# Tuning a minibinder against a Bacteroidales toxin

The target is a toxin from Bacteroidales, or possibly one domain of it.

Target sequence: MNKLIFTNKAVDDLSSIWEYTVRTWSVSQAERYYNLLIDCCRMISESKITTSRRYDEVMAGLSGVRAGRHIIFYTISYSHCATIVRILHEKMDIRQRLKE

Its binding site comprises an exposed strand, Asn2 to Phe6, and two adjacent helices, one running from Asn8 to Glu19 and the other carrying Tyr34 to Glu46. The 68-residue minibinder started with its third strand paired to the target's strand and its helix lying against the target's helices.

Starting binder: QRSYQFVLLGEREARRDGHKSVVFEFEYVDKNGKTREAEIEVEPTNSPRSAERQARIIYKIAESFAKQ

Predicted starting complex, target first:
Amino acid sequence: MNKLIFTNKAVDDLSSIWEYTVRTWSVSQAERYYNLLIDCCRMISESKITTSRRYDEVMAGLSGVRAGRHIIFYTISYSHCATIVRILHEKMDIRQRLKE
Amino acid sequence: QRSYQFVLLGEREARRDGHKSVVFEFEYVDKNGKTREAEIEVEPTNSPRSAERQARIIYKIAESFAKQ
């Protein structure tokens, strides 16, 4: 059984990305980008990600994977449960944003 | 023919790290035709807007499991 946890900040991150992309692009393009991020979250929970980077210097046990122009930050418990911690634009100050 | 589908099995309160959480359980059929279950857990919220945002993510995640 796959288990996926979202922090409220990660929910807010996804929602902000949706609102920005639908305002800036077409609804169709925004939906495709949103699905790209969602599919990546699913793949994290399925242990199918091979391109992640460790971010232990920011937060112990933290990993990140690029999806489009964003990095999905997550942790994996020893029971193989994935927590989506944040979804931040690649150009953001990661250390500052992960302390909020 | 079923290309993909999912069913909400239930919603329950749970605890994570001493705090309340809400768990949504889904059943879906994977690409090999095997029935699978997934749980999506979120933090509780009192805001209708935040609840709507959570629900959207939960259903999109379930759809993603079922589509592959």

All structures here were predicted, and every outcome was computed from them rather than measured. Each variant was made from the best design so far and compared with it, and substitutions always refer to the binder.

## 1. E37V + E41W

E37V + E41W left predicted binding about the same and was not kept. Val37 gained a backbone hydrogen bond to target Asn2. Trp41 preserved the strand pairing and packing against target Lys3 and Ile5, but the salt bridges from binder positions 39 and 41 to Lys3 disappeared. Gains and losses may have cancelled.

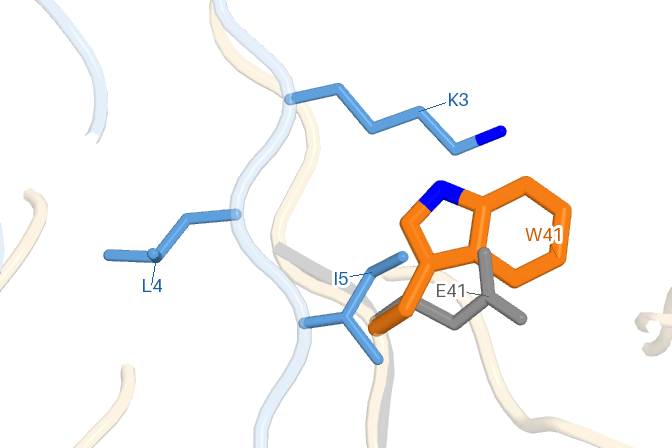
E41W beside target Lys3, Leu4 and Ile5, with the old side chain gray, the new one orange and target residues blue. Only one of the repeated predictions is pictured each time, with dashes for its possible hydrogen bonds; the text goes by what most predictions agree on, which may be fewer bonds.

## 2. H19Y + P44K + K67R

With H19Y + P44K + K67R, predicted binding was stronger, and all three were carried forward. On the binder's helix, Lys67 had made no steady contact, whereas Arg67 formed a salt bridge with target Asp39. Neither Tyr19 nor Lys44 engaged the target consistently. Arginine's long reach and broad charged group offer a plausible explanation, though its contribution was not isolated.

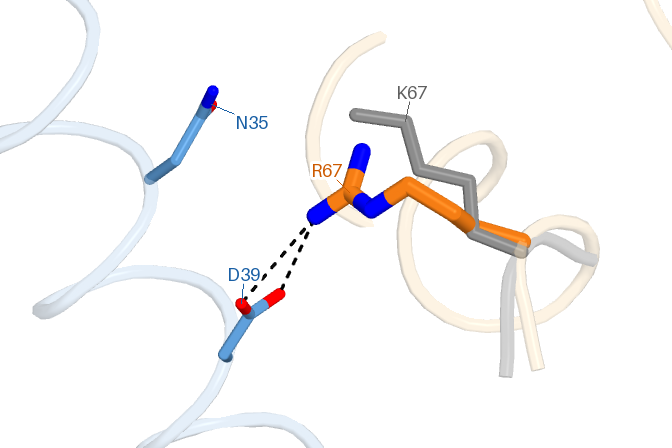
K67R with target Asn35 and Asp39.

## 3. E39D + Q54E

E39D + Q54E was far inferior by the score and was dropped. Binder Asp39 kept glutamate's backbone hydrogen bonds to target Asn2 and Leu4. Gln54 had grazed target Asn8 and Val11, while Glu54 made no steady contact, and binder Glu43 lost a hydrogen bond to Asn8. These modest changes hardly explain so large a decline, though extra negative charge near target Asp12 might have contributed.

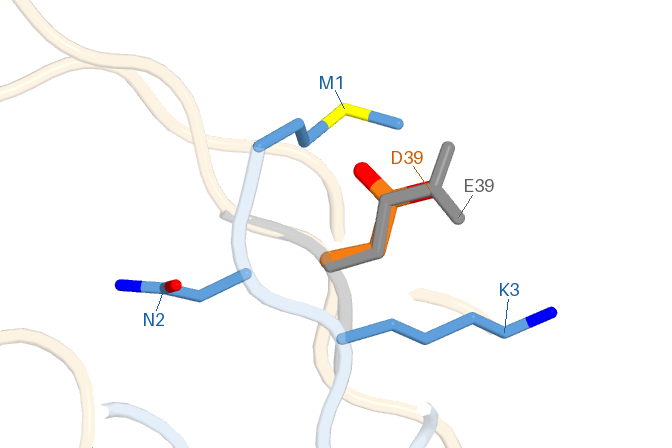
E39D with target Met1, Asn2 and Lys3.

## 4. E25A + R56L + K60G

Predicted binding barely moved with E25A + R56L + K60G, so the best design so far stood. Position 25 had hardly been involved, but Arg56 had rested on target Trp18, and Lys60 had packed against target Tyr34 and Ile38 and hydrogen-bonded to Asn35. Their replacements only brushed the target, suggesting that these long side chains were dispensable.

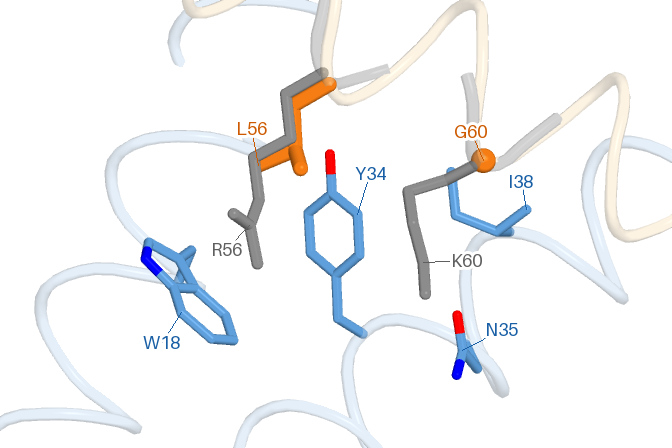
K60G and R56L with target Trp18, Tyr34, Asn35 and Ile38.

## 5. R53H + K60E

R53H + K60E made predicted binding much weaker and was discarded. His53 hydrogen-bonded to target Ser15 but gave up arginine's salt bridges to Asp12 and Glu19. Glu60 still packed on target Tyr34 and Ile38, without the bond to Asn35. Since glycine had been tolerated at 60, adding an acid near target Asp39 was a likelier problem than losing lysine, although His53 may share the blame.

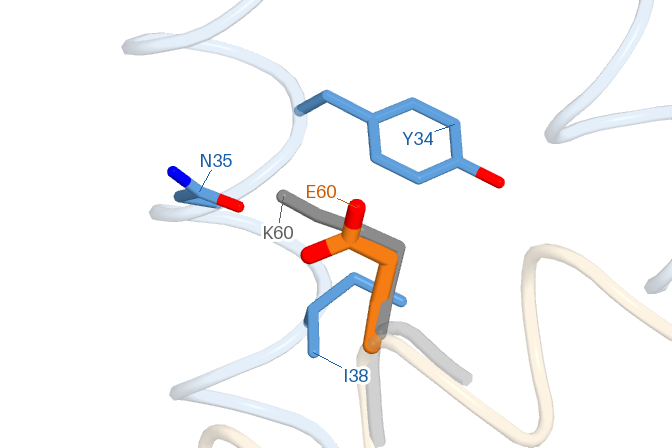
K60E with target Tyr34, Asn35 and Ile38.

## 6. E25Y + E39M

The E25Y + E39M variant was inferior by the score and was set aside. Tyr25 found no steady partner, and Met39 reproduced glutamate's strand pairing and packing on target Met1 and Lys3. The contacts gave no clear cause, though removing a negative charge beside Lys3 may have mattered.

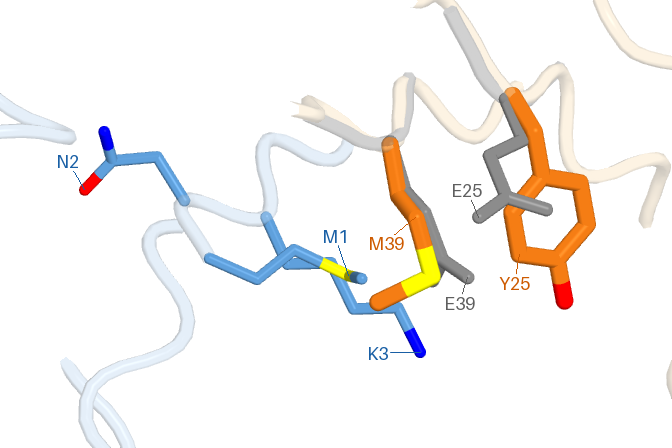
E39M and E25Y with target Met1, Asn2 and Lys3.

## 7. E37V + I61L + S64W

For E37V + I61L + S64W, predicted binding was far weaker, and none was retained. The complex could no longer be modelled reliably. Previously, Glu37 had touched target Met1, Ile61 had nestled among target Leu4, Phe6 and Ile38, and Ser64 had hydrogen-bonded to target Asp39 and Arg42. Tryptophan probably overfilled the serine's space, but leucine's different branching could also have disturbed the packing.

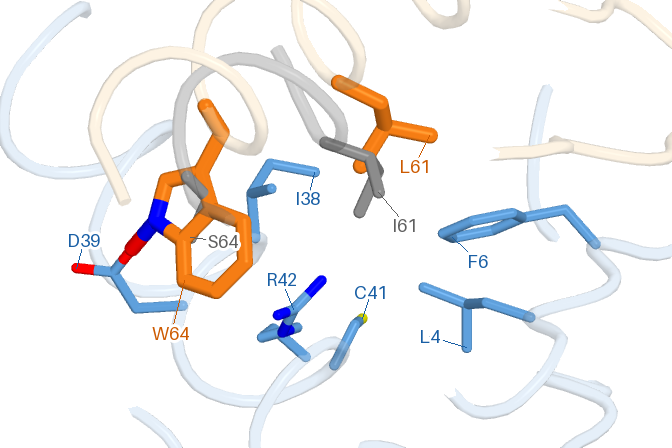
S64W and I61L with target Leu4, Phe6, Ile38, Asp39, Cys41 and Arg42.

## 8. E39Q + E41D

E39Q + E41D weakened predicted binding and was not adopted. Both strand positions kept their backbone hydrogen bonds, and Asp41 packed against target Lys3 and Ile5. One acid beside Lys3 had been neutralized and the other shortened, which may have reduced the attraction, but no lost contact accounted for the result.

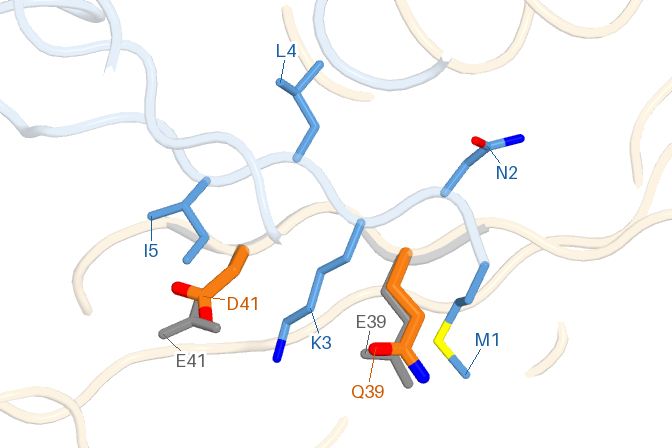
E39Q and E41D with target Met1 through Ile5.

## 9. E37R + R53L

E37R + R53L was superior by the score and became the best design so far. Arg37 only skimmed target Met1 and Asn2. Leu53 gave up the salt bridges to target Asp12 and Glu19, keeping contact with Ser15 and adding Val11. Binder Tyr19 now met target Asn8, and Val42 took over from Ile40 against target Phe6. Covering Val11 with a nonpolar side chain may have been worth more than exposed salt bridges, though neither substitution was tested alone.

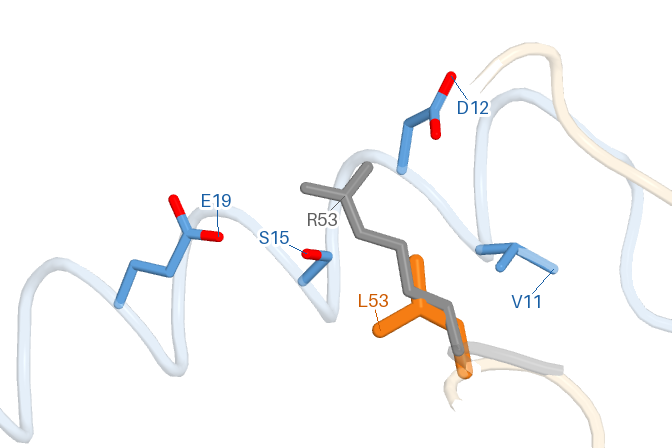
R53L with target Val11, Asp12, Ser15 and Glu19.

## 10. I57V + I61V

I57V + I61V produced no real change in predicted binding, and the isoleucines stayed. Val57 still reached target Phe6, Val11 and Leu14, and Val61 still reached Leu4, Phe6 and Ile38. Valine keeps isoleucine's branching near the backbone with one carbon fewer, which apparently sufficed for this hydrophobic patch.

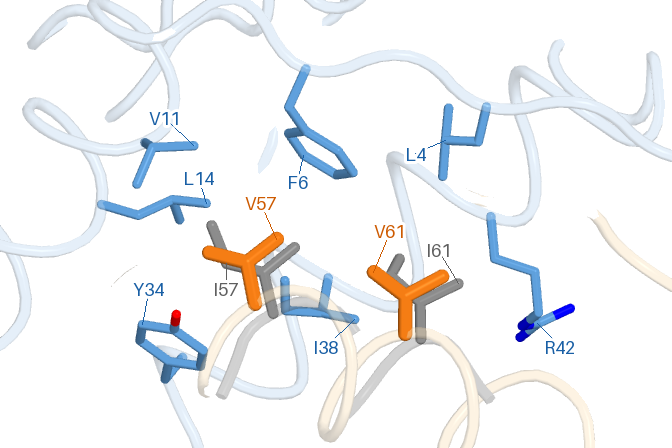
I57V and I61V with target Leu4, Phe6, Val11, Leu14, Tyr34, Ile38 and Arg42.

## 11. E43Q + Y59L + I61V

By the score, E43Q + Y59L + I61V was level with the best design so far, which was retained. Like glutamate, Gln43 hydrogen-bonded to the backbone of target Phe6 and Asn8 and packed on Thr7 and Asn8, interactions that need no charge. Position 59 stayed off the interface, and Val61 again kept its hydrophobic partners.

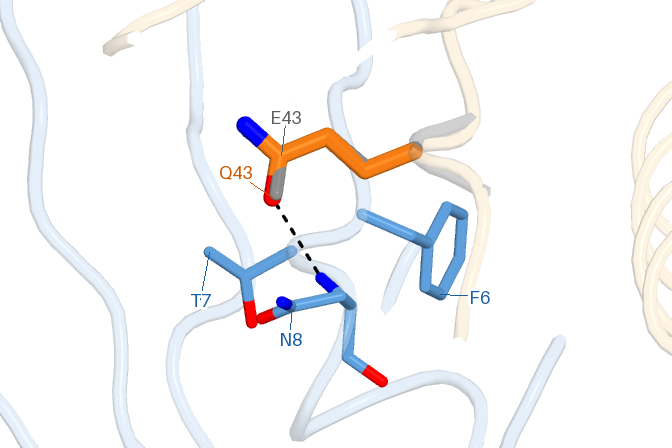
E43Q with target Phe6, Thr7 and Asn8.

## 12. A38Q + E41V + T45L

Predicted binding was weaker with A38Q + E41V + T45L, and the variant was dropped. Gln38 gained a hydrogen bond to the backbone of target Asn2. However, Val41 lost the salt bridge to target Lys3, and Leu45 traded threonine's hydrogen bond to target Asp12 for contact with Asn8. Tryptophan had been tolerated at 41 without that bridge, so valine's smaller surface or the loss of Thr45 may have mattered more than charge.

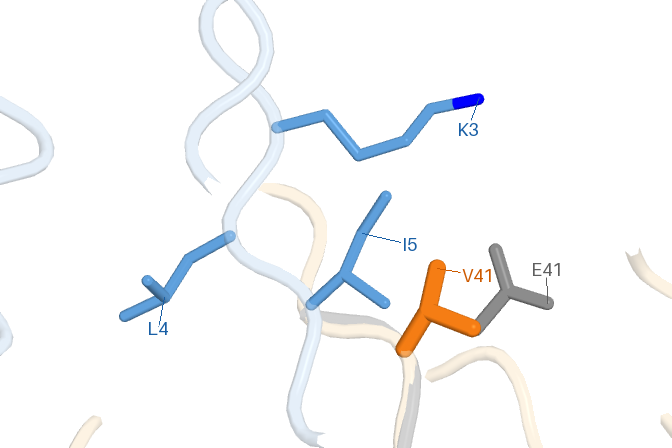
E41V with target Lys3, Leu4 and Ile5.

## 13. Q5G + E43Q + I57V

Q5G + E43Q + I57V scored about the same and was not carried forward. Position 5 lay outside the interface, and Gln43 matched glutamate's contacts. This time Val57 held only target Phe6, losing Val11 and Leu14, so the patch seemed to tolerate somewhat looser packing.

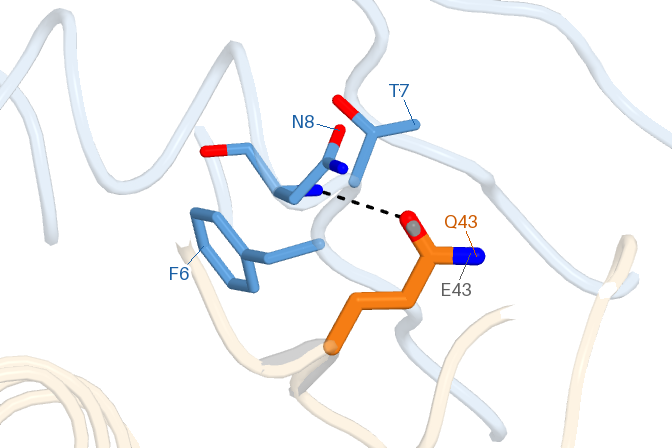
E43Q alongside target Phe6, Thr7 and Asn8.

## 14. G10S + E43Q

G10S + E43Q left predicted binding essentially unchanged and was not kept. Neither glycine nor serine at binder position 10 made steady contact, and Gln43 preserved its interactions with target Phe6, Thr7 and Asn8. This was the cleanest indication that position 43 did not need its charge.

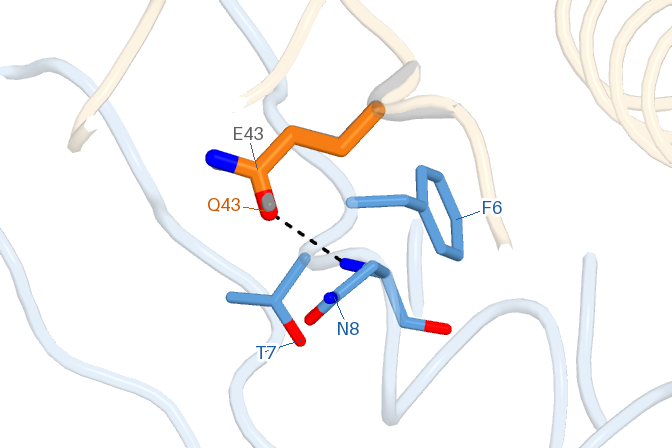
Target Phe6, Thr7 and Asn8 around E43Q.

## 15. E43Q + K60A

With E43Q + K60A the score was again comparable, and the best design so far remained. Gln43 behaved as before. Ala60 still touched target Ile38 but lost Tyr34 and the hydrogen bond to Asn35, supporting the inference from glycine that Lys60 contributed little.

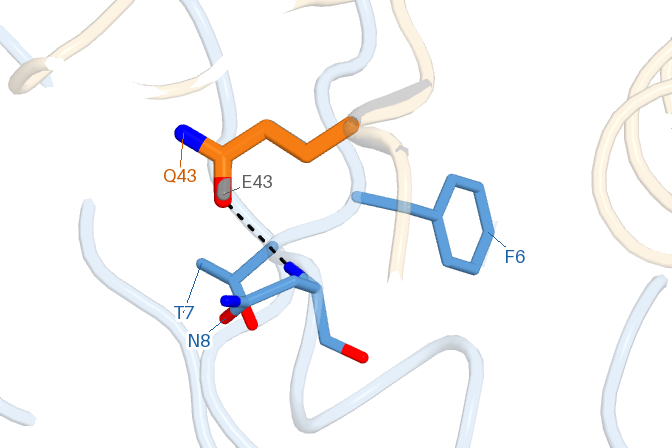
E43Q next to target Phe6, Thr7 and Asn8.

## 16. V42L + S64Q

V42L + S64Q was far inferior by the score and was discarded. No dependable binding arrangement emerged. Val42 had packed on target Phe6, and Ser64 had sat close against target Asp39 and Arg42. Both variants that enlarged Ser64 lost a reliable model, pointing to tight space there, although Leu42 may also have crowded Phe6.

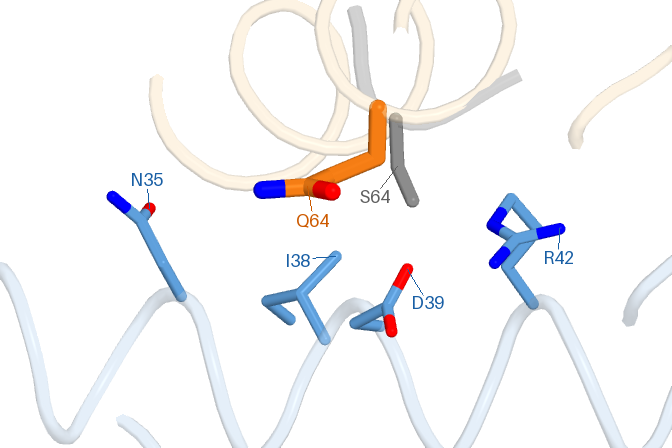
S64Q with target Asn35, Ile38, Asp39 and Arg42.

## What the target wants from a binder

The best design overall came from variant 9 and carried H19Y + E37R + P44K + R53L + K67R. Its predicted binding was much stronger than that of the start, and its interface was modelled with confidence.

Final binder: QRSYQFVLLGEREARRDGYKSVVFEFEYVDKNGKTRRAEIEVEKTNSPRSAELQARIIYKIAESFARQ

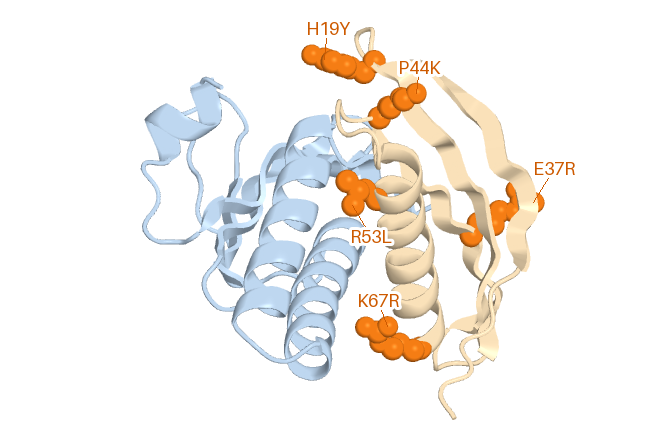
The final complex, with the target pale blue, the binder pale orange and side chains differing from the start as orange spheres.

The predictions favor a binder strand whose positions 39, 41 and 43 pair with the target's backbone from Asn2 to Phe6. Glutamate is the safest choice at 39 and 41, beside target Lys3, while glutamine serves equally at 43. Binder Val42, isoleucine or valine at 57 and 61, and Leu53 cover the hydrophobic patch around target Phe6 and Val11.

Around that patch, the models favor polar partners: binder Thr45 for target Asp12, Arg49 for target Glu19, Arg67 for target Asp39, and a small Ser64 for target Asp39 and Arg42. Binder positions 56 and 60 can be trimmed. The changes to avoid, all inferred from combined substitutions, are enlarging Ser64, replacing Glu39, and adding acids at 54 or 60 near the target's own acidic residues.